Side-chain changes in a nanobody designed against a Kineococcus acetyltransferase

The target was an acetyltransferase (GNAT) family protein from Kineococcus: MIVRAMAPGDALAVAEFQTRTWDECYADLVPRAYLDAQRVPERFARWSRTLRTGARGCALAEVGGVVVGAVSWVPGELKSLYVAAGHRGSGVADRLLEHAIGTSSSTLWVFRDNARARRFYARHRFSVVDGSERVDAGTGVPEVQMSRP

The starting nanobody, numbered sequentially along its chain, was: QVQLQESGGGLEQAGDSLRLSCAASGLSFSGADYGWFRQAPGKEREFVAYIEPDDTNTYYTNSVKGRFTISRDNAKNTVYLQMNSLKPEDTAVYYCARFDWFNGSPDDEVYVYWGQGTQVTVSS

Here is the predicted structure of the unmutated complex.
């Protein structure tokens, strides 16, 4: 398994990975209408812009040339972390999180009802910020903020 | 309101060239991103090529690199796909796509508008 920085040429492979992973892992967390509307073209466009502008730190994990995880962050905030269903519990998420933010203080937003993700972040010393619940504008789904000192 | 109309599809032999056009209307052309996608029978729609408002920022799927060229003419509100060295596996309905960006939180949102498609058939 290799963890490395993304380059602009990675945008399509990461979009395909994200689309597949959301279909597999987020079907019970977000409206079906959102999944149907957010396919490879939409995700490709967003990754391409992010990588071209340098708006975030971005890294991926690959096994045998196949993307199995992706992470993005800014100073003080983890923005996204996705791992393929077949690689859950294999340490991919742990390595991506360490690459992105190490042991630094950070915040993140996670779907309120994503128990797996919340347990993972709790193991990495994140706690829910009391009173933080909001509705994600894109999905319409409740989120909570988590933080670690 | 946004309308995309593809043209230029047809029946070709392997090794031939073909140029697809996509006329865009309904919104300002010059600020949008555009792309070409294709769908073969029984398969999912797949990415082919993408162009940003700056003509130097283009992207291609690996199977068409070096053979296909996307371009845009802002004066004519038209996007092109020059397809050289056609192969039977290029047979598909080709769709023009327009990508509109909207400010969002925490990230910008994107909507994709589709044309009706134009058939390209490549025989061996």
């Amino acid at each position: 398994m290799i963890v490395r920085a993304m380059a602009p040429g990675d945008a399509l492979a990461v979009a395909e990975f994200q689309t597949r992973t959301w279909d597999e892992c987020y079907a019970d967390l977000v409206p079906r209408a959102y999944l149907d509307a957010q396919r490879v073209p939409e995700r490709f466009a967003r990754w391409s812009r992010t990588l071209r502008t340098g708006a975030r730190g971005c890294a991926l994990a690959e096994v045998g040339g196949v993307v199995v995880g992706a992470v993005s962050w800014v100073p003080g905030e983890l923005k996204s972390l996705y791992v393929a269903a077949g690689h859950r519990g294999s340490g991919v998420a742990d390595r991506l999180l360490e690459h992105a933010i190490g042991t630094s203080s950070s915040t993140l937003w996670v779907f309120r009802d994503n128990a797996r993700a919340r347990r993972f972040y709790a193991r990495h010393r994140f706690s829910v910020v009391d009173g933080s619940e909001r509705v994600d504008a894109g999905t319409g789904v409740p989120e909570v903020q988590m933080s670690r000192p | 309101q946004v309308q995309l109309q593809e043209s230029g599809g047809g029946l070709e032999q392997a090794g031939d060239s073909l140029r697809l056009s996509c006329a865009a209307s309904g919104l300002s052309f010059s600020g949008a991103d555009y792309g070409w996608f294709r769908q073969a029978p029984g398969k999912e729609r797949e990415f082919v090529a993408y162009i940003e408002p700056d003509d130097t920022n283009t992207y291609y799927t690996n199977s068409v690199k070096g053979r296909f060229t996307i371009s845009r003419d802002n004066a004519k509100n038209t996007v092109y796909l020059q397809m050289n060295s056609l192969k039977p596996e290029d047979t598909a309905v080709y769709y023009c796509a327009r990508f509109d960006w909207f400010n969002g939180s925490p990230d910008d949102e994107v909507y994709v508008y589709w044309g009706q498609g134009t058939q390209v058939t490549v025989s061996s």

All structures and all effects of sequence changes were inferred by computation, not measured.

1. Adding p.Tyr50His/p.Glu109Arg to the starting binder was predicted to weaken binding. The binder's Tyr50, in CDR2, had rested against target Phe44, while Glu109 in CDR3 only grazed target Gly138. The variant could not be placed reliably, so poorer aromatic packing was only a possible cause. The starting design remained the parent sequence.

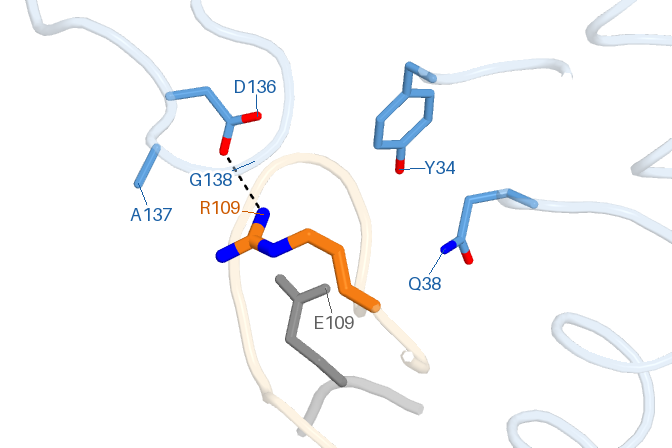
The p.Glu109Arg change near target Tyr34, Gln38 and Gly138, with the old side chain gray, the new one orange and target residues blue. In every panel, a dashed line is a polar contact in that particular model; the text counts only contacts that most of the models share.

2. Swapping in p.Pro106Asp/p.Asp107Gln gave a stronger predicted binder, which became the parent sequence. In CDR3, Pro106 had hardly reached target Lys79, whereas Asp106 formed salt bridges with target Lys79 and Arg56. Position 107 traded its salt bridge to Arg56 for a hydrogen bond. The new charge pairs apparently outweighed the closeness of Asp106 to the target's negative Glu77.

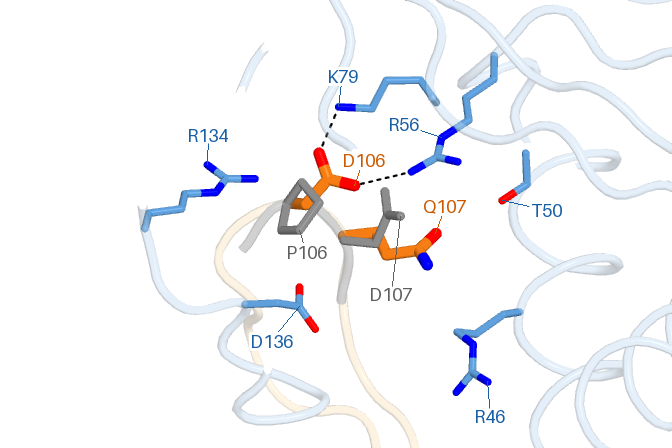
The p.Pro106Asp/p.Asp107Gln changes with target Arg46, Arg56 and Lys79.

3. The set p.Pro53Ser/p.Asp108Tyr underperformed the parent sequence in the prediction and was dropped. Binder Pro53 in CDR2 had made no lasting contact, but Asp108 in CDR3 had formed a salt bridge with target Arg49. Losing that charge pair may have mattered in this sequence, although no dependable complex emerged to show it.

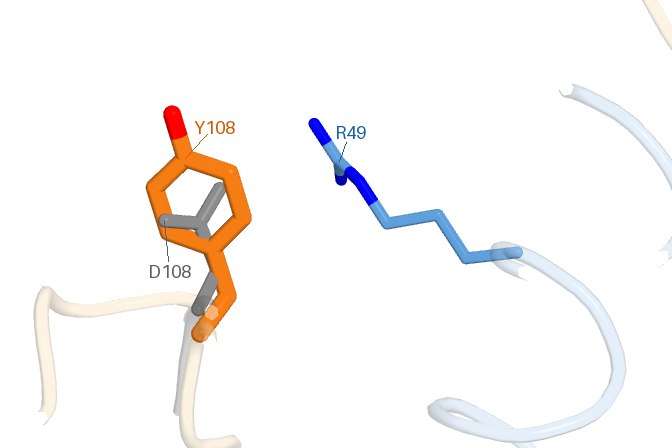
The p.Asp108Tyr change beside target Arg49.

4. Against this target, the p.Phe99Met/p.Val110Tyr/p.Val112His variant was a far worse predicted binder than the parent sequence. All three CDR3 residues had lain against a target helix: Phe99 on Ala45, Val110 on Glu42 and Ala45, and Val112 on Pro41 and Glu42. Rings in place of compact valines may have crowded this surface, but the variant's position was too uncertain to tell.

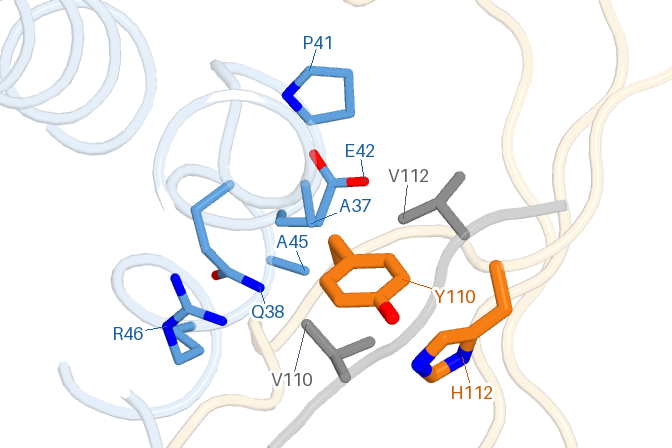
The p.Val110Tyr/p.Val112His changes laid onto the parent's pose, with target Pro41, Glu42 and Ala45.

5. Checked in silico, p.Trp101Val/p.Asp108Tyr looked like a large upgrade, and both changes were carried forward. In CDR3, Trp101 had covered target Ala45, Arg46 and Arg49, while Val101 touched only Arg49. Tyr108 gave up the salt bridge to lie against target Arg49 and Thr50, with a hydrogen bond to Thr53 and a backbone hydrogen bond to Arg46. Binder Asp33 now paired with Arg49, and binder Glu52 and Tyr59 hydrogen-bonded to target Ser48, although the links from Gln107 to target Arg56 and Glu109 to target Arg46 disappeared. Since Tyr108 had fared poorly alongside Trp101 in variant 3, the smaller valine plausibly made room for it.

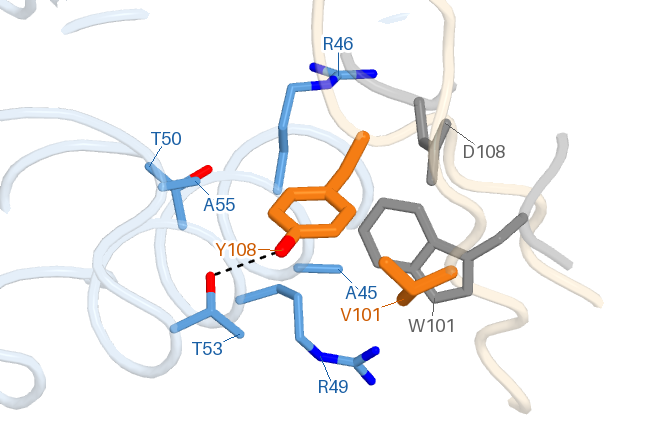
The p.Trp101Val/p.Asp108Tyr changes with target Arg46, Arg49, Thr50 and Thr53.

6. Adding p.Phe99Val was predicted to tighten binding, and the change was kept. Binder Phe99 had leaned on target Pro41 and Ala45, whereas valine merely brushed Ala45. Elsewhere, framework Phe47 reached target Val40 and binder Glu52 paired with target Arg49, while binder residues 106, 107 and 108 each lost an interaction. Less bulk at 99 perhaps let the whole binding face settle better.

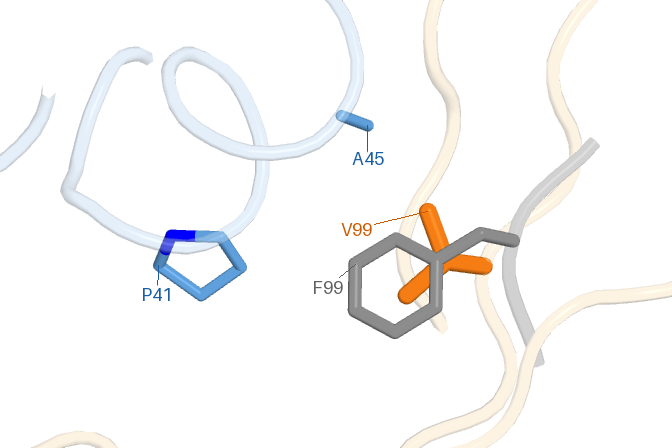
The p.Phe99Val change with target Pro41 and Ala45.

7. Swapping in p.Asp33Glu/p.Pro53Ser/p.Tyr111Lys left a stronger predicted binder, the new parent sequence. Glu33 in CDR1 kept the salt bridge to target Arg49 with a longer side chain, and neither Ser53 nor CDR3's Lys111 held a steady contact. Binder Glu52 left Arg49 and settled against target Arg52, while Gln107 and Tyr108 regained packing on target Arg46 and Thr50, respectively. Glutamate's reach may have helped, but no change was tested alone.

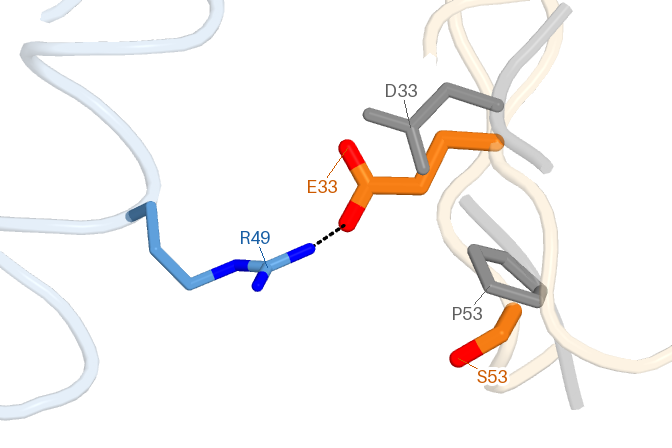
The p.Asp33Glu/p.Pro53Ser changes with target Arg49.

8. The pair p.Glu52Thr/p.Gly104Asp was computed to underperform the parent sequence. In CDR2, Thr52 still touched target Arg52, but lost glutamate's salt bridge to it and the hydrogen bond to target Ser48. Position 104 in CDR3 made no stable contact before or after. The lost polar bonds offered one explanation, though an indirect effect of replacing a flexible glycine was also possible.

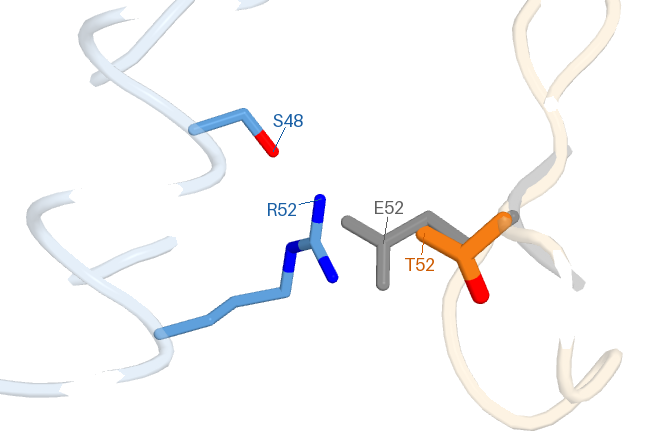
The p.Glu52Thr change with target Ser48 and Arg52.

9. The p.Tyr59Ala/p.Asp106Ser/p.Tyr108Asp variant was modelled as a much worse binder than the parent sequence. It removed the CDR2 ring that lay on target Phe44, the charge that paired with target Lys79, and the CDR3 ring that covered target Arg49 and Thr50. No trustworthy arrangement was found, and the three losses could not be separated.

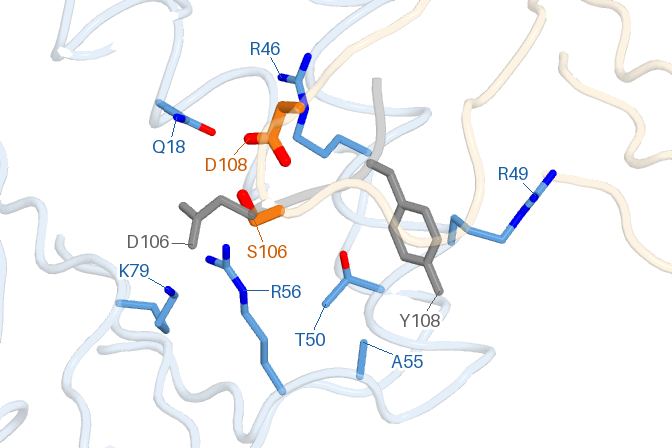
The p.Asp106Ser/p.Tyr108Asp changes laid onto the parent's pose, with target Arg49, Thr50, Arg56 and Lys79.

10. By computation, p.Tyr50Trp/p.Tyr108Ser looked like a large downgrade. Trp50 still met target Phe44. Ser108 kept the backbone hydrogen bond to target Arg46, but lost tyrosine's contacts with Arg49, Thr50 and Thr53. The binder shifted, bringing Val99 onto target Ala45 and taking Tyr59 off target Phe44 and Ser48. Either added bulk at 50 or the missing ring at 108 could have moved it.

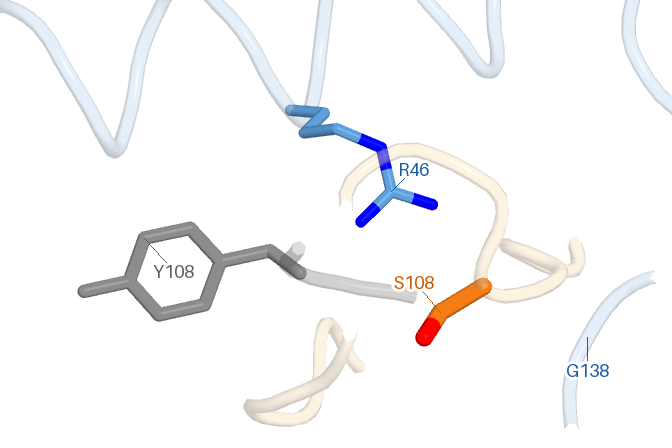
The p.Tyr108Ser change with target Arg46 and Gly138, the old binder laid onto the new pose.

11. Adding p.Val101Phe/p.Val110Asn was predicted to make binding far weaker. Binder Val101 had touched target Arg49, and Val110 had nestled among target Glu42, Ala45 and Arg46. Phenylalanine restored bulk at 101, and asparagine put a polar amide into a packing site. Both were plausible costs, but the variant had no reliable placement to confirm either.

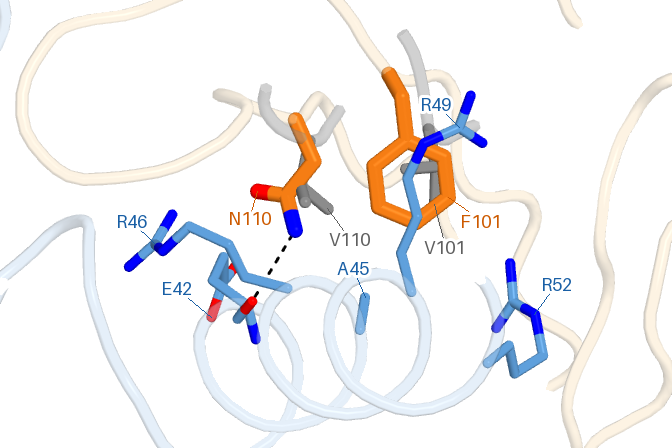
The p.Val101Phe/p.Val110Asn changes with target Glu42, Ala45, Arg46 and Arg49.

12. Swapping in p.Gly31Asp/p.Glu52Thr/p.Asn57Thr left predicted binding about equal, and the parent sequence stayed. Binder positions 31 in CDR1 and 57 in CDR2 had no persistent contacts in either form. Thr52 again touched target Arg52 without the salt bridge or the bond to target Ser48. Those bonds were therefore either dispensable or compensated here, so Thr52 alone could not safely be blamed for variant 8.

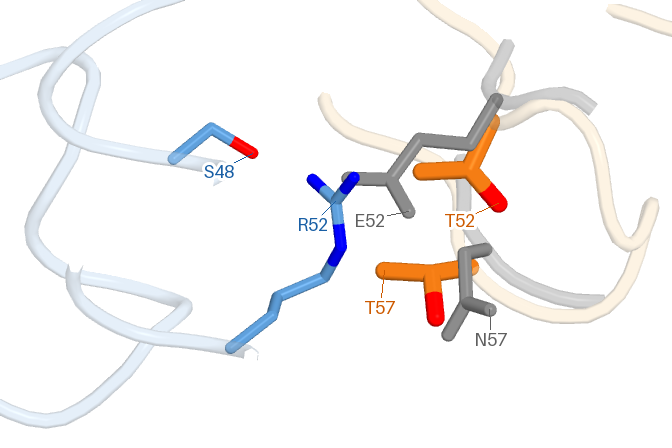
The p.Glu52Thr/p.Asn57Thr changes with target Ser48 and Arg52.

13. The set p.Tyr50Glu/p.Tyr59Met fell far below the parent sequence in predicted binding. Both binder tyrosines had pressed against target Phe44. Met59 still did, but Glu50 scarcely reached it, and target Ser48 lost its hydrogen bonds from binder positions 52 and 59. A carboxylate and a flexible chain probably suited this hydrophobic patch less well than two rings.

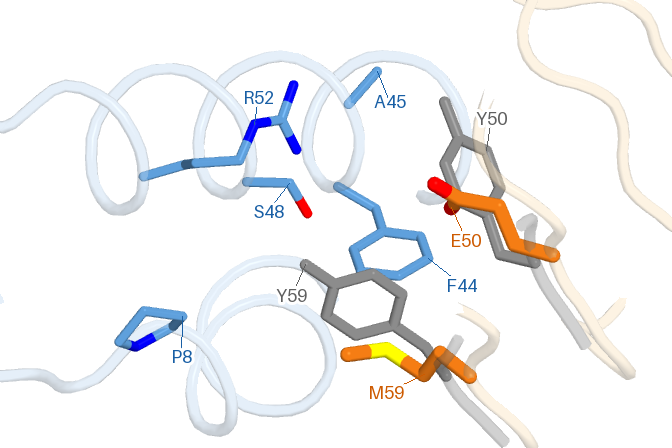
The p.Tyr50Glu/p.Tyr59Met changes with target Phe44, Ala45 and Ser48.

14. The p.Tyr59Phe variant was predicted to bind about as well as the parent sequence, which was retained. Phenylalanine preserved the packing against target Phe44 but lacked the hydroxyl that bonded to target Ser48. This single change suggested that the hydroxyl contributed little.

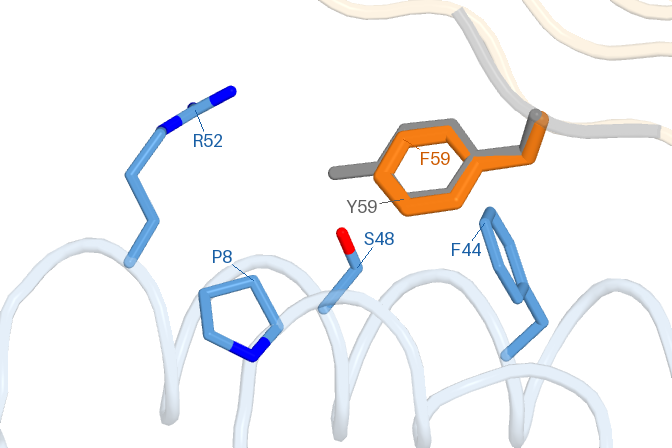
The p.Tyr59Phe change with target Pro8, Phe44 and Ser48.

15. Checked in silico, p.Glu52Arg/p.Tyr59His/p.Val112Thr looked like a major downgrade. The binder's new Arg52 lay against the target's own Arg52, replacing a salt bridge with neighbouring positive charges. His59 still contacted target Phe44 but lost the bond to Ser48, and Thr112 hydrogen-bonded to target Glu42 where valine had packed. Repulsion was a likely contributor, though it was not isolated.

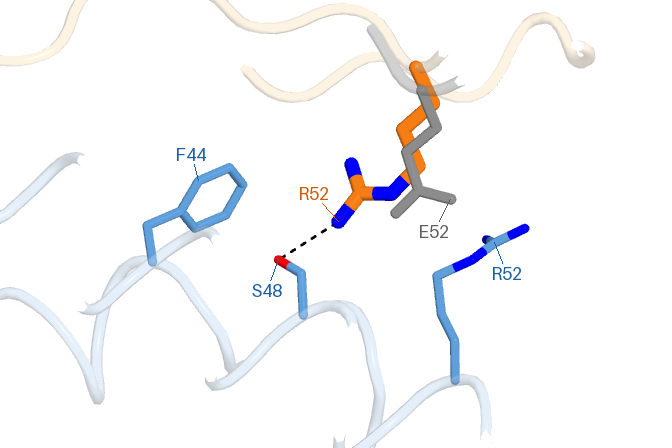
The p.Glu52Arg change with target Phe44, Ser48 and Arg52.

16. Adding p.Tyr108His/p.Val110Arg was predicted to weaken binding greatly. Histidine offered less reach than Tyr108, which had spanned target Arg49, Thr50 and Thr53. Arginine brought a long, positive side chain to the valine's site beside target Arg46. These explanations remained tentative because no convincing complex was obtained.

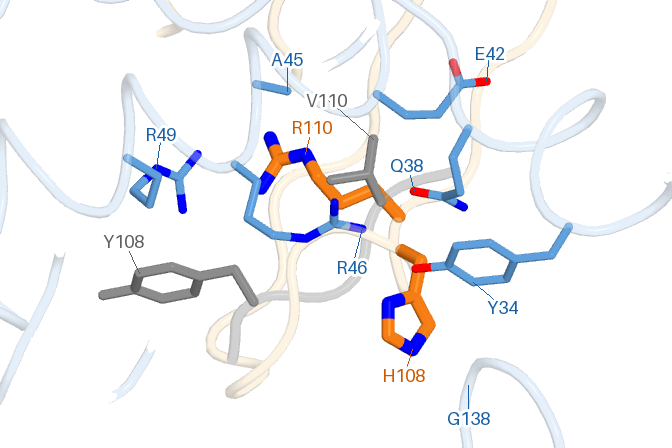
The p.Tyr108His/p.Val110Arg changes laid onto the parent's pose, with target Glu42, Arg46 and Arg49.

17. Swapping in p.Tyr59Leu left a far weaker predicted binder. Leucine still touched target Phe44, but both position 59 and binder Glu52 lost their hydrogen bonds to target Ser48. Since phenylalanine had been tolerated, the flat aromatic ring appeared to matter, perhaps by holding CDR2 in place against the helix.

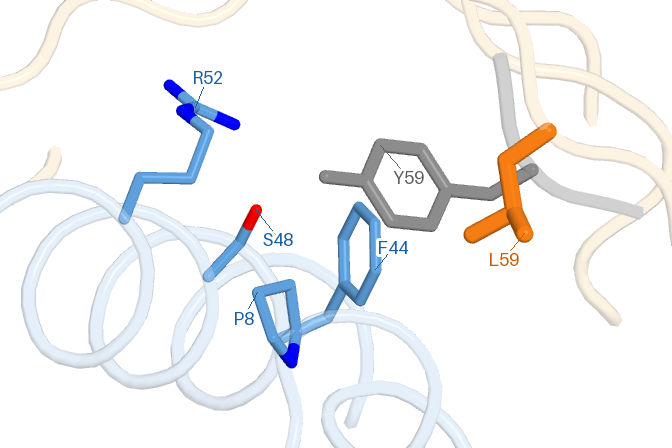
The p.Tyr59Leu change with target Pro8, Phe44 and Ser48.

18. The pair p.Glu33Lys/p.Tyr50Trp was computed to underperform the parent sequence by a wide margin. Lys33 put a positive charge near target Arg49, where glutamate had formed a salt bridge. Trp50 stayed on target Phe44, but binder Tyr59 lost its bond to target Ser48 and Asp106 its backbone bond to target Arg56. Repulsion probably hurt, and tryptophan, also present in variant 10, may have added to the cost.

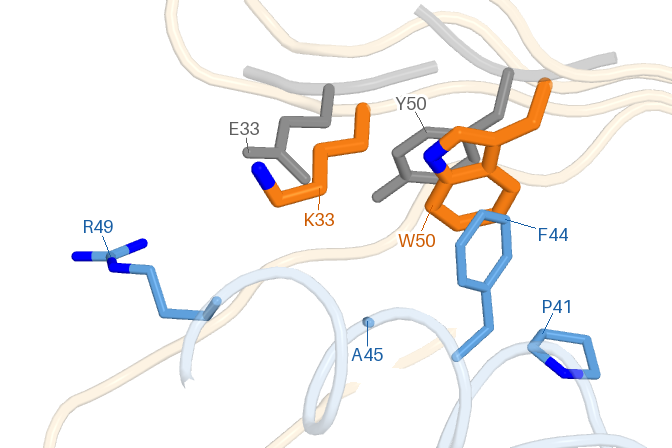
The p.Glu33Lys/p.Tyr50Trp changes with target Phe44 and Arg49.

The best design overall was variant 7, which also carried the changes from variants 2, 5 and 6. Its interface was modelled with confidence, and its predicted binding was far better than that of the starting nanobody.

Its sequence was: QVQLQESGGGLEQAGDSLRLSCAASGLSFSGAEYGWFRQAPGKEREFVAYIESDDTNTYYTNSVKGRFTISRDNAKNTVYLQMNSLKPEDTAVYYCARVDVFNGSDQYEVKVYWGQGTQVTVSS

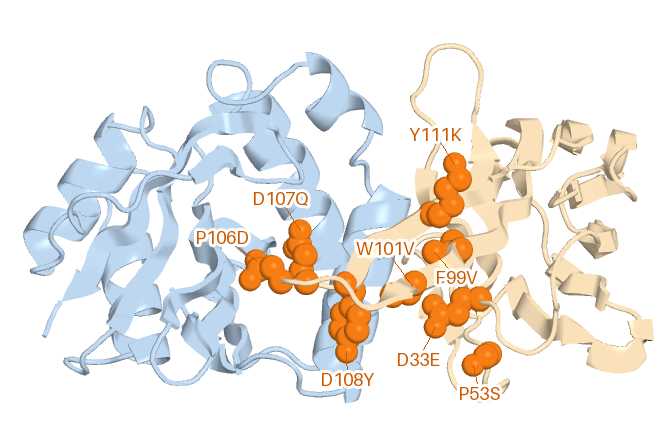
The whole final complex, with the target pale blue, the binder pale orange and side chains that differ from the start as orange spheres.

The predictions favored a binder that covered the target helix from Val40 to Thr53 with well-placed rings. Framework Phe37 and Trp114 met target Pro41, while Phe47, Tyr50 and a tyrosine or phenylalanine at 59 gathered around target Phe44. Binder Tyr108, in company with Val101, covered target Arg49 and Thr50 and bonded to Thr53. Compact valines were favored at binder positions 99, 101, 110 and 112, although only 99 was tested alone. Acidic residues at binder positions 33, 106 and, less decisively, 52 complemented target Arg49, Lys79 and Arg52, respectively.

The predictions most directly disfavored leucine at binder position 59. On the evidence of combined changes, they also argued against positive charges at 33, 52 or 110, large rings at the valine positions, tryptophan or polar replacements for Tyr50, and smaller residues in place of Tyr108.